The target was a DUF982 domain-containing protein from an unclassified Rhizobium. Its site combined a helical surface, carrying exposed leucines and histidines, with neighbouring loops and several basic side chains.

Target sequence: MINWSNSVEIVFNPAREIRVISNLHDAAQCLLHRWPSKTGKAYSKARTACLNALEGHIPAYYAREAFIAAATEANILRSA

Starting antibody Fv: VH: EVQLVQSGAEVKKPGASVKVSCKASGYSFTSYWIYWVRQAPGQGLEWIGEISPSSGDGNFNEKFKSRATLTVDTSTSTAYLELSSLRSEDTAVYYCARDELFAYWGQGTLVTVSS VL: DIQMTQSPSSLSASVGDRVTITCKASQNIIFFLAWFQQKPGKAPKGLIYSASTLQSGVPSRFSGSGSGTDFTLTISSLQPEDFATYYCQQDRSEPYTFGQGTKVEIK

The predicted pose of the binder on its target:
């Protein structure tokens, strides 16, 4: 499991479910199976980046930045 | 308790349409995607598509894209699958399931297409 | 589309046997692989997600392993209630695809 040194907090509405995302596994799971919409540009970039980082092709830091951008696009970013 | 309760069995003729309902309870309906899967008699499972109740966005298996419609009614917490231009090979049990991790499934709806 | 191939298609086993079912993906799916159990006339039941994580309430005799393209479901000591059909499914990319199933029968 590849951990980020700083976690990202997101909130899934309308239930207001807060999740603390601290690794690539959990980030990819949220993007694949819980994200509110799968059509955004930042979403597509984050999905690709997280999967590529899981395969060891890019650094985990880059995937974290892409994940933050996707959470911002979806208006679910709470803190980073 | 999370529950997905589907409409009853249907018998249809070739060329007709069918609309299967899936009523959700026990959780925030708009928080999770709804998946649709079917299983022909004695056969394996086939993913039809998915819909987000919050955004209305849907994704389809290309095999079904021209004939399948996924909708939701958030006021009744109900998801719908409509399949048009039915053929005998569409005879199957149709299931709804809630995403994240497919932990919750409806009981299935048998749709029989016969002449 | 990512093709999922299960092996064997069926097997016969006795209560207490160790049962192993394999699943091969046509492309790298990392660990985005789930296992389901289905009994006749019932909806599938999730057993394992992310290749090796047990669903809540699933007995510890079930385990999953593998990554990339080759995955295994193991039942360490088969019980009477475990006679069913088992399916793998990849959830890395749409369309989500299932293996053809493995029927586990009483010997």
């Amino acid at each position: 499991m590849i951990n980020w040194s700083n976690s990202v907090e997101i909130v899934f509405n309308p239930a207001r479910e807060i999740r603390v995302i601290s690794n690539l596994h959990d980030a990819a799971q949220c993007l694949l199976h819980r994200w509110p919409s799968k059509t955004g540009k930042a979403y597509s970039k984050a999905r690709t980046a997280c999967l590529n980082a899981l395969e060891g092709h890019i650094p985990a830091y880059y995937a974290r930045e892409a994940f933050i951008a996707a959470a911002t696009e979806a208006n679910i970013l709470r803190s980073a | 308790e999370v529950q997905l309760v589907q409409s009853g069995a249907e018998v249809k003729k070739p060329g007709a349409s069918v609309k299967v309902s899936c009523k959700a309870s026990g959780y925030s309906f708009t928080s999770y995607w709804i998946y649709w899967v079917r299983q022909a008699p004695g056969q394996g499972l086939e993913w039809i598509g998915e819909i987000s109740p919050s955004s209305g966005d849907g994704n389809f298996n290309e095999k079904f894209k021209s004939r399948a419609t996924l909708t939701v009614d958030t006021s009744t917490s109900t998801a719908y699958l409509e399949l048009s231009s039915l053929r005998s090979e569409d005879t199957a049990v149709y299931y709804c399931a809630r995403d994240e991790l497919f932990a919750y499934w409806g009981q299935g709806t048998l749709v029989t297409v016969s002449s | 589309d990512i093709q999922m191939t299960q092996s064997p298609s069926s097997l016969s086993a006795s209560v207490g046997d160790r049962v192993t079912i394999t699943c091969k993906a046509s492309q790298n799916i990392i660990f985005f692989l789930a296992w389901f159990q289905q009994k006749p006339g019932k909806a599938p039941k999730g057993l394992i997600y992310s290749a090796s994580t047990l669903q809540s309430g699933v007995p510890s005799r079930f385990s999953g392993s593998g990554s990339g393209t080759d995955f295994t479901l193991t039942i360490s000591s088969l019980q009477p209630e475990d006679f069913a059909t088992y399916y793998c499914q990849q959830d890395r990319s749409e369309p989500y695809t299932f293996g053809q199933g493995t029927k586990v029968e009483i010997k």

All structures were modelled, and computation, not experiment, decided whether a mutation strengthened, weakened or preserved binding. Numbering is sequential along each chain; antibody residues are marked heavy or light, and unmarked residues belong to the target.

In the starting design, the first reference, the heavy chain met Arg19 and the stretch from His33 to Lys38, while the light chain covered the helical patch around Leu32, Leu51 and Leu54.

Round 1 introduced heavy S31F/light E94D, and predicted binding was much weaker. Heavy Ser31 had hydrogen-bonded to Arg34 through its backbone, and light Glu94 had formed salt bridges with Lys38 and Arg47. The mutant could not be placed reliably, so its contacts offered no explanation.

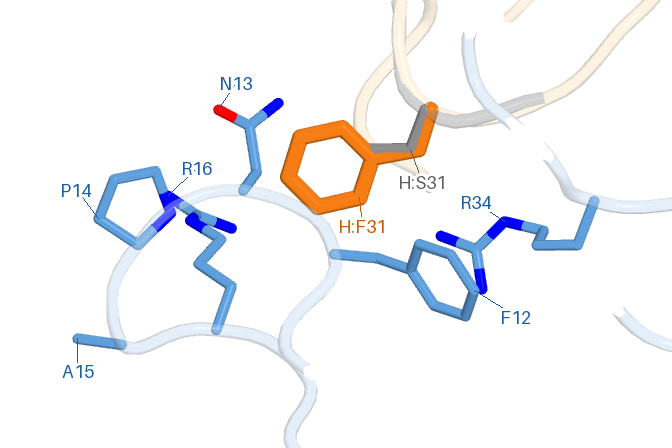
Heavy S31F near Pro14 and Arg34, with the old side chain gray, the new one orange and target residues blue. Dashes in these pictures mark polar contacts in a single prediction; the description keeps to bonds found in a majority of the models.

In round 2, heavy T30L/light F32L was predicted to be neutral. Light Leu32 still touched the target's Leu32 but lacked the phenylalanine's reach to Ala28, Leu51 and Leu54. Heavy Leu30 settled against Pro14 and light Asn28 bonded to Glu55, perhaps compensating. The reference was unchanged.

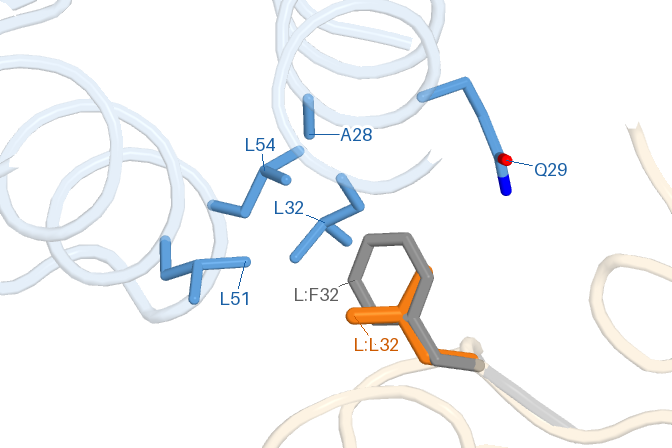
Light F32L beside the target's Ala28, Leu32, Leu51 and Leu54.

Heavy S31G/D57E ranked higher in round 3 and became the reference. Heavy Gly31 preserved the backbone bond to Arg34. Heavy Glu57, one carbon longer than aspartate, kept the Ser37 hydrogen bond, reached the Lys38 backbone and lay against Ser37 and Thr39. This may have outweighed the loss of bonds from heavy Ser52 and Ser55 to the Pro36 backbone.

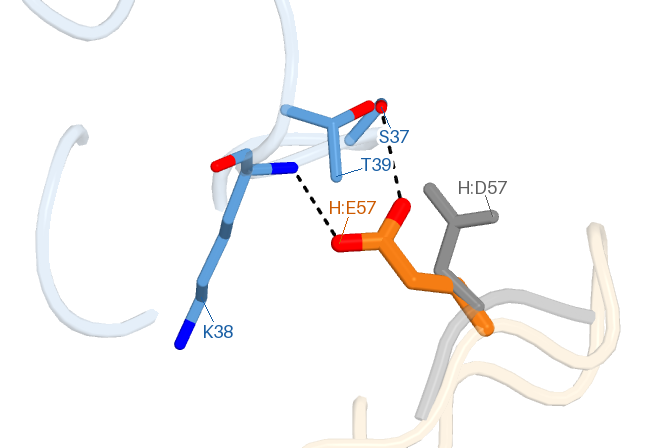
Heavy D57E with Ser37, Lys38 and Thr39.

Round 4 tried heavy Y32N/Y35K, which was predicted to be deleterious. Heavy Asn32 only grazed Arg34, where the tyrosine had packed, and heavy Lys35 gave up its predecessor's hydrogen bond to His33. Either loss could have been responsible.

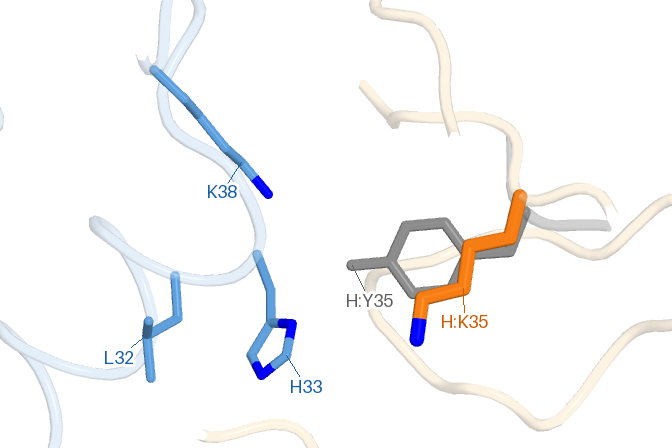
Heavy Y35K near the target's Leu32, His33 and Lys38.

With heavy G31D in round 5, predicted binding was weaker. The backbone bond to Arg34 survived and the aspartate added a bond to the Ala15 backbone, so the contacts did not explain the decline.

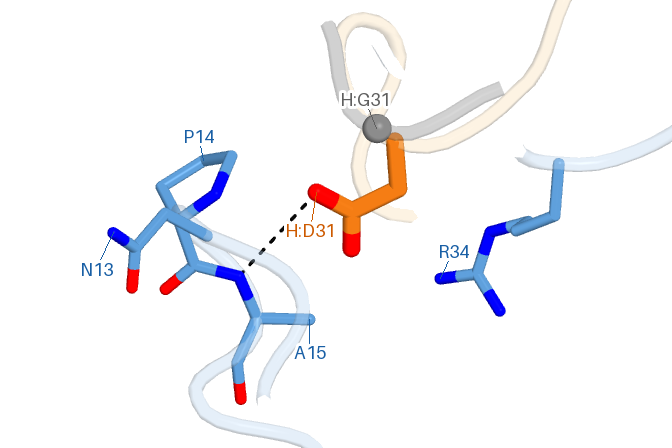
Heavy G31D beside Pro14, Ala15 and Arg34.

Round 6, heavy G31N/light E94S, ranked far lower. Heavy Asn31 bonded to Arg34 as glycine had, but light Ser94 could not replace the glutamate's salt bridge with Arg47. The light Arg92 backbone also released Arg47, and heavy Ser28 left Pro14, so the cost may have come from both chains.

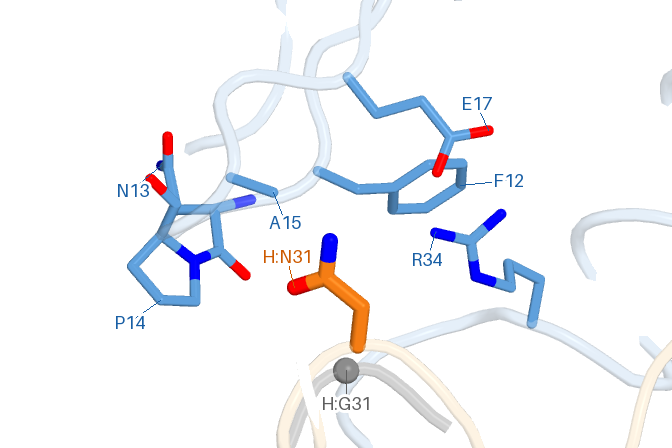
Heavy G31N near Pro14, Glu17 and Arg34.

Light D91L, in round 7, was predicted to be beneficial and was carried forward. The leucine still packed against His33 and hydrogen-bonded to it through the backbone. Light Asn28 gained a bond to Glu55, although heavy Asp99 lost its bond to His33 and light Ser50 its bond to His25. A nonpolar side chain was plausibly easier to bury against the histidine ring than a carboxylate.

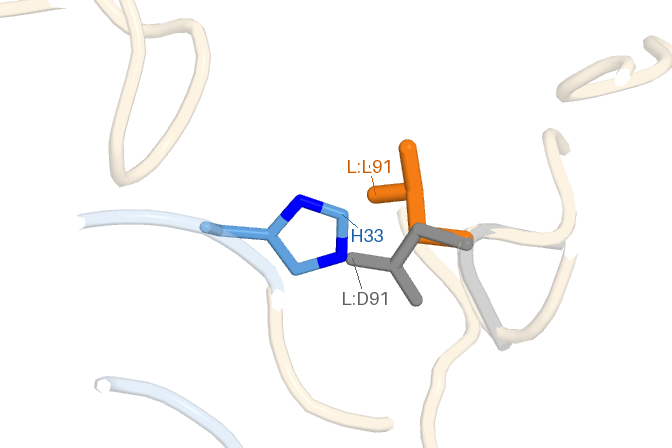
Light D91L next to His33.

Round 8 combined heavy E100Q with light F31L/F32L/S93G and was predicted to be very harmful. Heavy Gln100 kept none of the glutamate's contacts, including salt bridges with Arg19 and Arg34. The light-chain leucines no longer reached Ala28, Leu51 or Leu54, and light Gly93 merely brushed Arg47. Lost charge pairing and thinner hydrophobic cover were both likely costs.

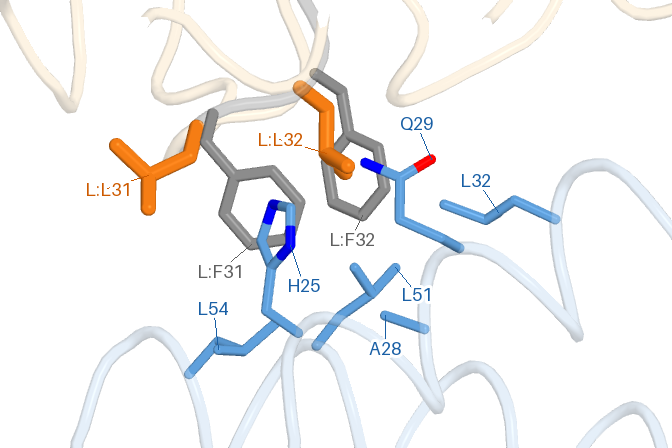
Light F31L/F32L facing the target's His25, Leu32, Leu51 and Leu54.

In round 9, the reversion heavy E57D ranked lower. Aspartate retained the bonds to Ser37 and the Lys38 backbone, and heavy Ser52 and Ser55 regained theirs to Pro36, but contact with Thr39 disappeared. This isolated a preference for glutamate, possibly owing to its longer reach.

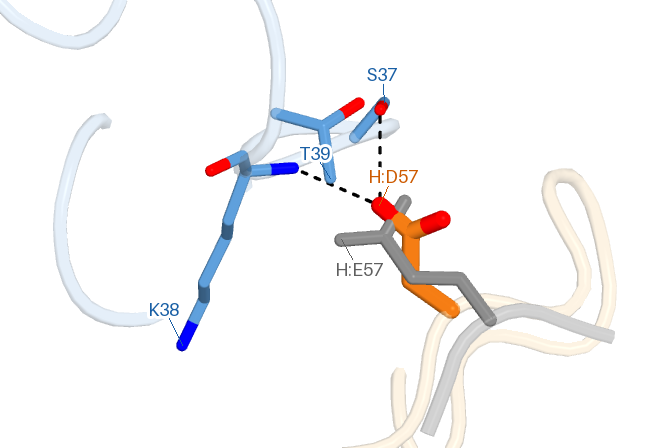
Heavy E57D with Ser37, Lys38 and Thr39.

Heavy G31Y/Y35D/D99Y with light F31Q made predicted binding much weaker in round 10. Heavy Tyr31 found new packing along Phe12, Asn13 and Pro14. However, heavy positions 35 and 99 both let go of His33, while light Gln31 lost Leu54 and scarcely met His25. The added surface apparently could not make up for these losses.

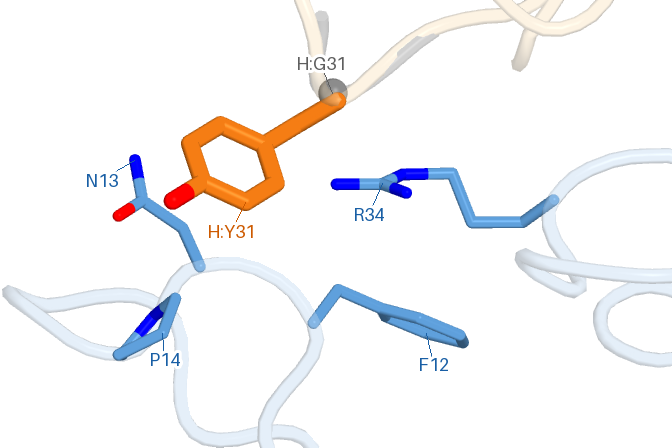
Heavy G31Y near Phe12, Asn13, Pro14 and Arg34.

Round 11 brought heavy S52N/D99E/E100P with light S93D, a set predicted to be harmless but no better, and it was not kept. Heavy Pro100 stayed against His33 but forfeited the salt bridges with Arg19 and Arg34. In possible compensation, heavy Glu99 paired with Lys38, light Asp93 paired with Arg47, and heavy Asn52 bonded to the Pro36 backbone.

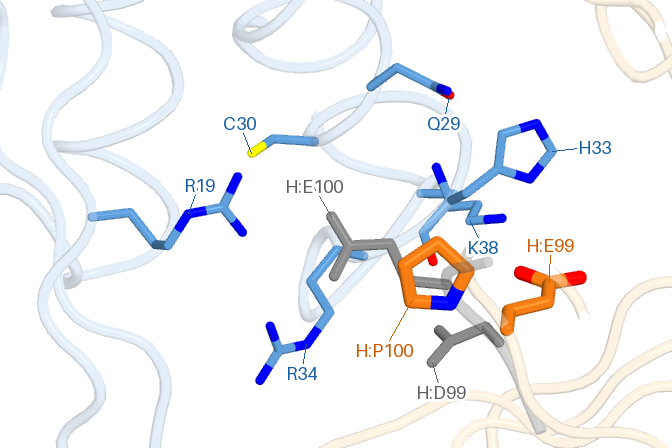
Heavy D99E/E100P among Arg19, His33, Arg34 and Lys38.

Light I30F ranked far lower in round 12. The ring kept the isoleucine's contacts with Leu54 and Glu55 and added Leu51, but the salt bridge between light Arg92 and Glu55 was lost. The bulkier side chain may have disturbed that pairing.

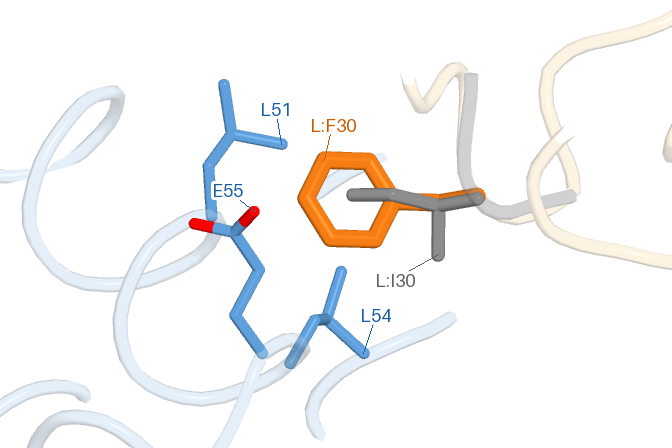
Light I30F beside Leu51, Leu54 and Glu55.

For round 13, heavy Y32V/E57N with light F32L/R92G was predicted to be strongly deleterious. The replaced residues had engaged Glu17, Arg34, the Ser37 loop, the leucine patch and Glu55. No dependable model of the complex emerged, leaving the individual effects unknown.

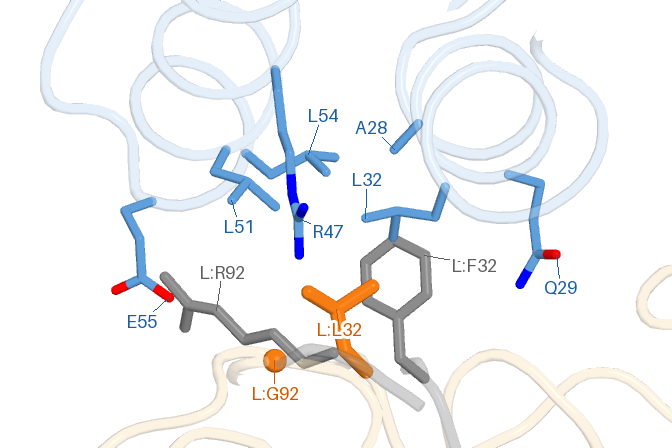
Light F32L/R92G near the target's Leu32, Arg47, Leu51 and Glu55.

Round 14 joined heavy D99E/E100D to light I30L/E94L; predicted binding was stronger, and this became the reference. Heavy Glu99 added a hydrogen bond to His33 and a salt bridge with Lys38. The shorter heavy Asp100 still paired with Arg19 but now only packed against Arg34. Light Leu30 matched the isoleucine's contacts, and light position 94 had no stable partner just before or after. The reach of heavy Glu99 was a plausible contributor, though no mutation was tested alone.

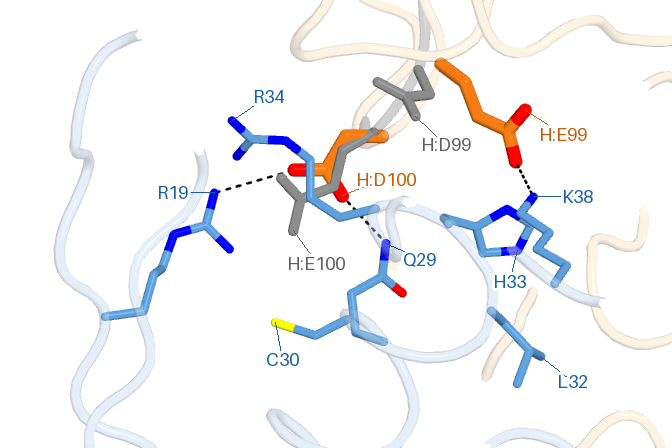
Heavy D99E/E100D among Arg19, His33, Arg34 and Lys38.

Heavy E99D/D100I, in round 15, was predicted to be very harmful. Heavy Asp99 lost Lys38 and only skimmed His33 and Arg34, while heavy Ile100 held neither Arg19 nor Arg34. Heavy Phe102 also left His33, suggesting that much of CDR-H3 had loosened.

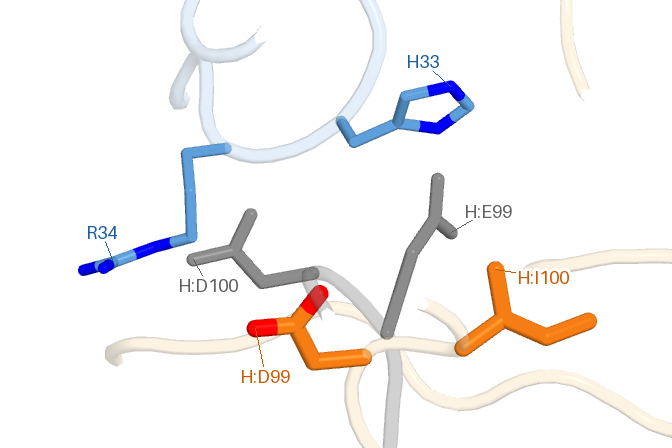
Heavy E99D/D100I near His33 and Arg34, with the old binder laid onto the new pose.

In round 16, heavy S28T/D100P ranked lower. Heavy Thr28 extended its packing from Pro14 to Ala15, and heavy Pro100 rested on His33 and Arg34. The Arg19 salt bridge vanished, as did the contact of heavy Phe102 with His33, and these losses probably mattered more.

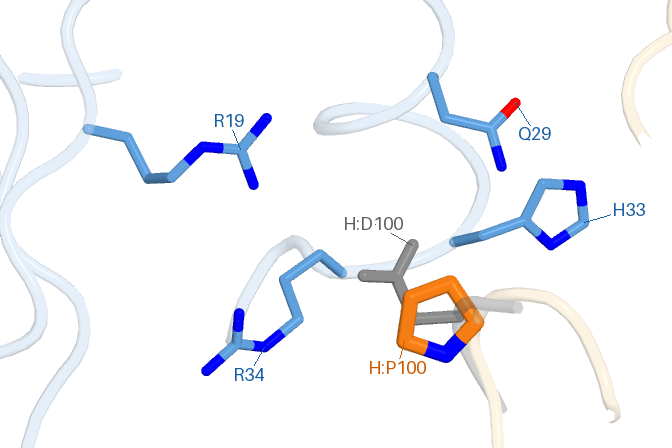
Heavy D100P with Arg19, His33 and Arg34.

Round 17 tested heavy E57H/E99D, and predicted binding was weaker. Heavy His57 lay against Ser37 and Thr39 without the glutamate's hydrogen bonds. Heavy Asp99 kept its hold on His33 and Lys38, but heavy Asp100 lost Arg19 and heavy Phe102 lost His33. Either mutation could have contributed.

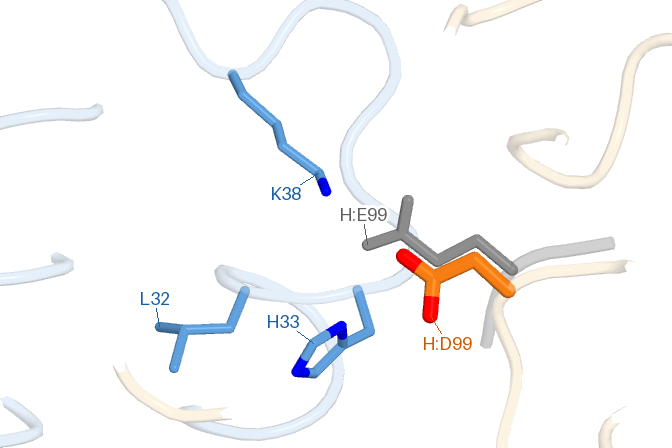
Heavy E99D near the target's Leu32, His33 and Lys38.

The best design was the round 14 reference, carrying heavy S31G/D57E/D99E/E100D and light I30L/D91L/E94L. It ranked far higher than the start, and its interface was modelled with confidence.

Final sequence: VH: EVQLVQSGAEVKKPGASVKVSCKASGYSFTGYWIYWVRQAPGQGLEWIGEISPSSGEGNFNEKFKSRATLTVDTSTSTAYLELSSLRSEDTAVYYCAREDLFAYWGQGTLVTVSS VL: DIQMTQSPSSLSASVGDRVTITCKASQNILFFLAWFQQKPGKAPKGLIYSASTLQSGVPSRFSGSGSGTDFTLTISSLQPEDFATYYCQQLRSLPYTFGQGTKVEIK

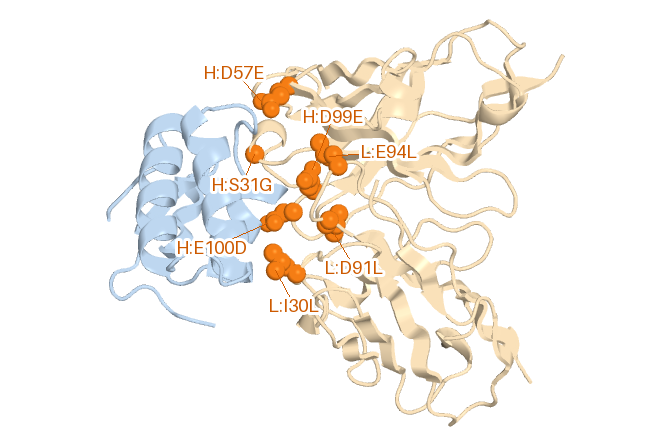
The final complex, with the target pale blue, the binder pale orange and side chains that differ from the start as orange spheres.

Overall, the predictions favored a binder that surrounded His33 and offered acids to the basic residues nearby. Light Leu91, light Phe32, light Tyr96 and heavy Phe102 lined the histidine, with leucine preferred to aspartate at light 91. Heavy Glu50 and heavy Glu99 paired with Lys38, an acid at heavy 100 met Arg19, and glutamate at heavy 57 spanned Ser37 to Thr39. Aromatic heavy Tyr32 and heavy Trp33 packed against Arg34 and Lys38, respectively. On the helical patch, the favored arrangement was an aliphatic residue at light 30, phenylalanines at light 31 and 32, and light Arg92 opposite Glu55, although leucine at light 32 was tolerated in one combination.

The predictions argued against phenylalanine at light 30 and aspartate at heavy 31. Every design with a residue larger than serine at heavy 31 ranked lower, though most carried other mutations. Removing the acid at heavy 100 broke even only when new salt bridges formed elsewhere, and extra packing was generally a poor trade for an established charge pair.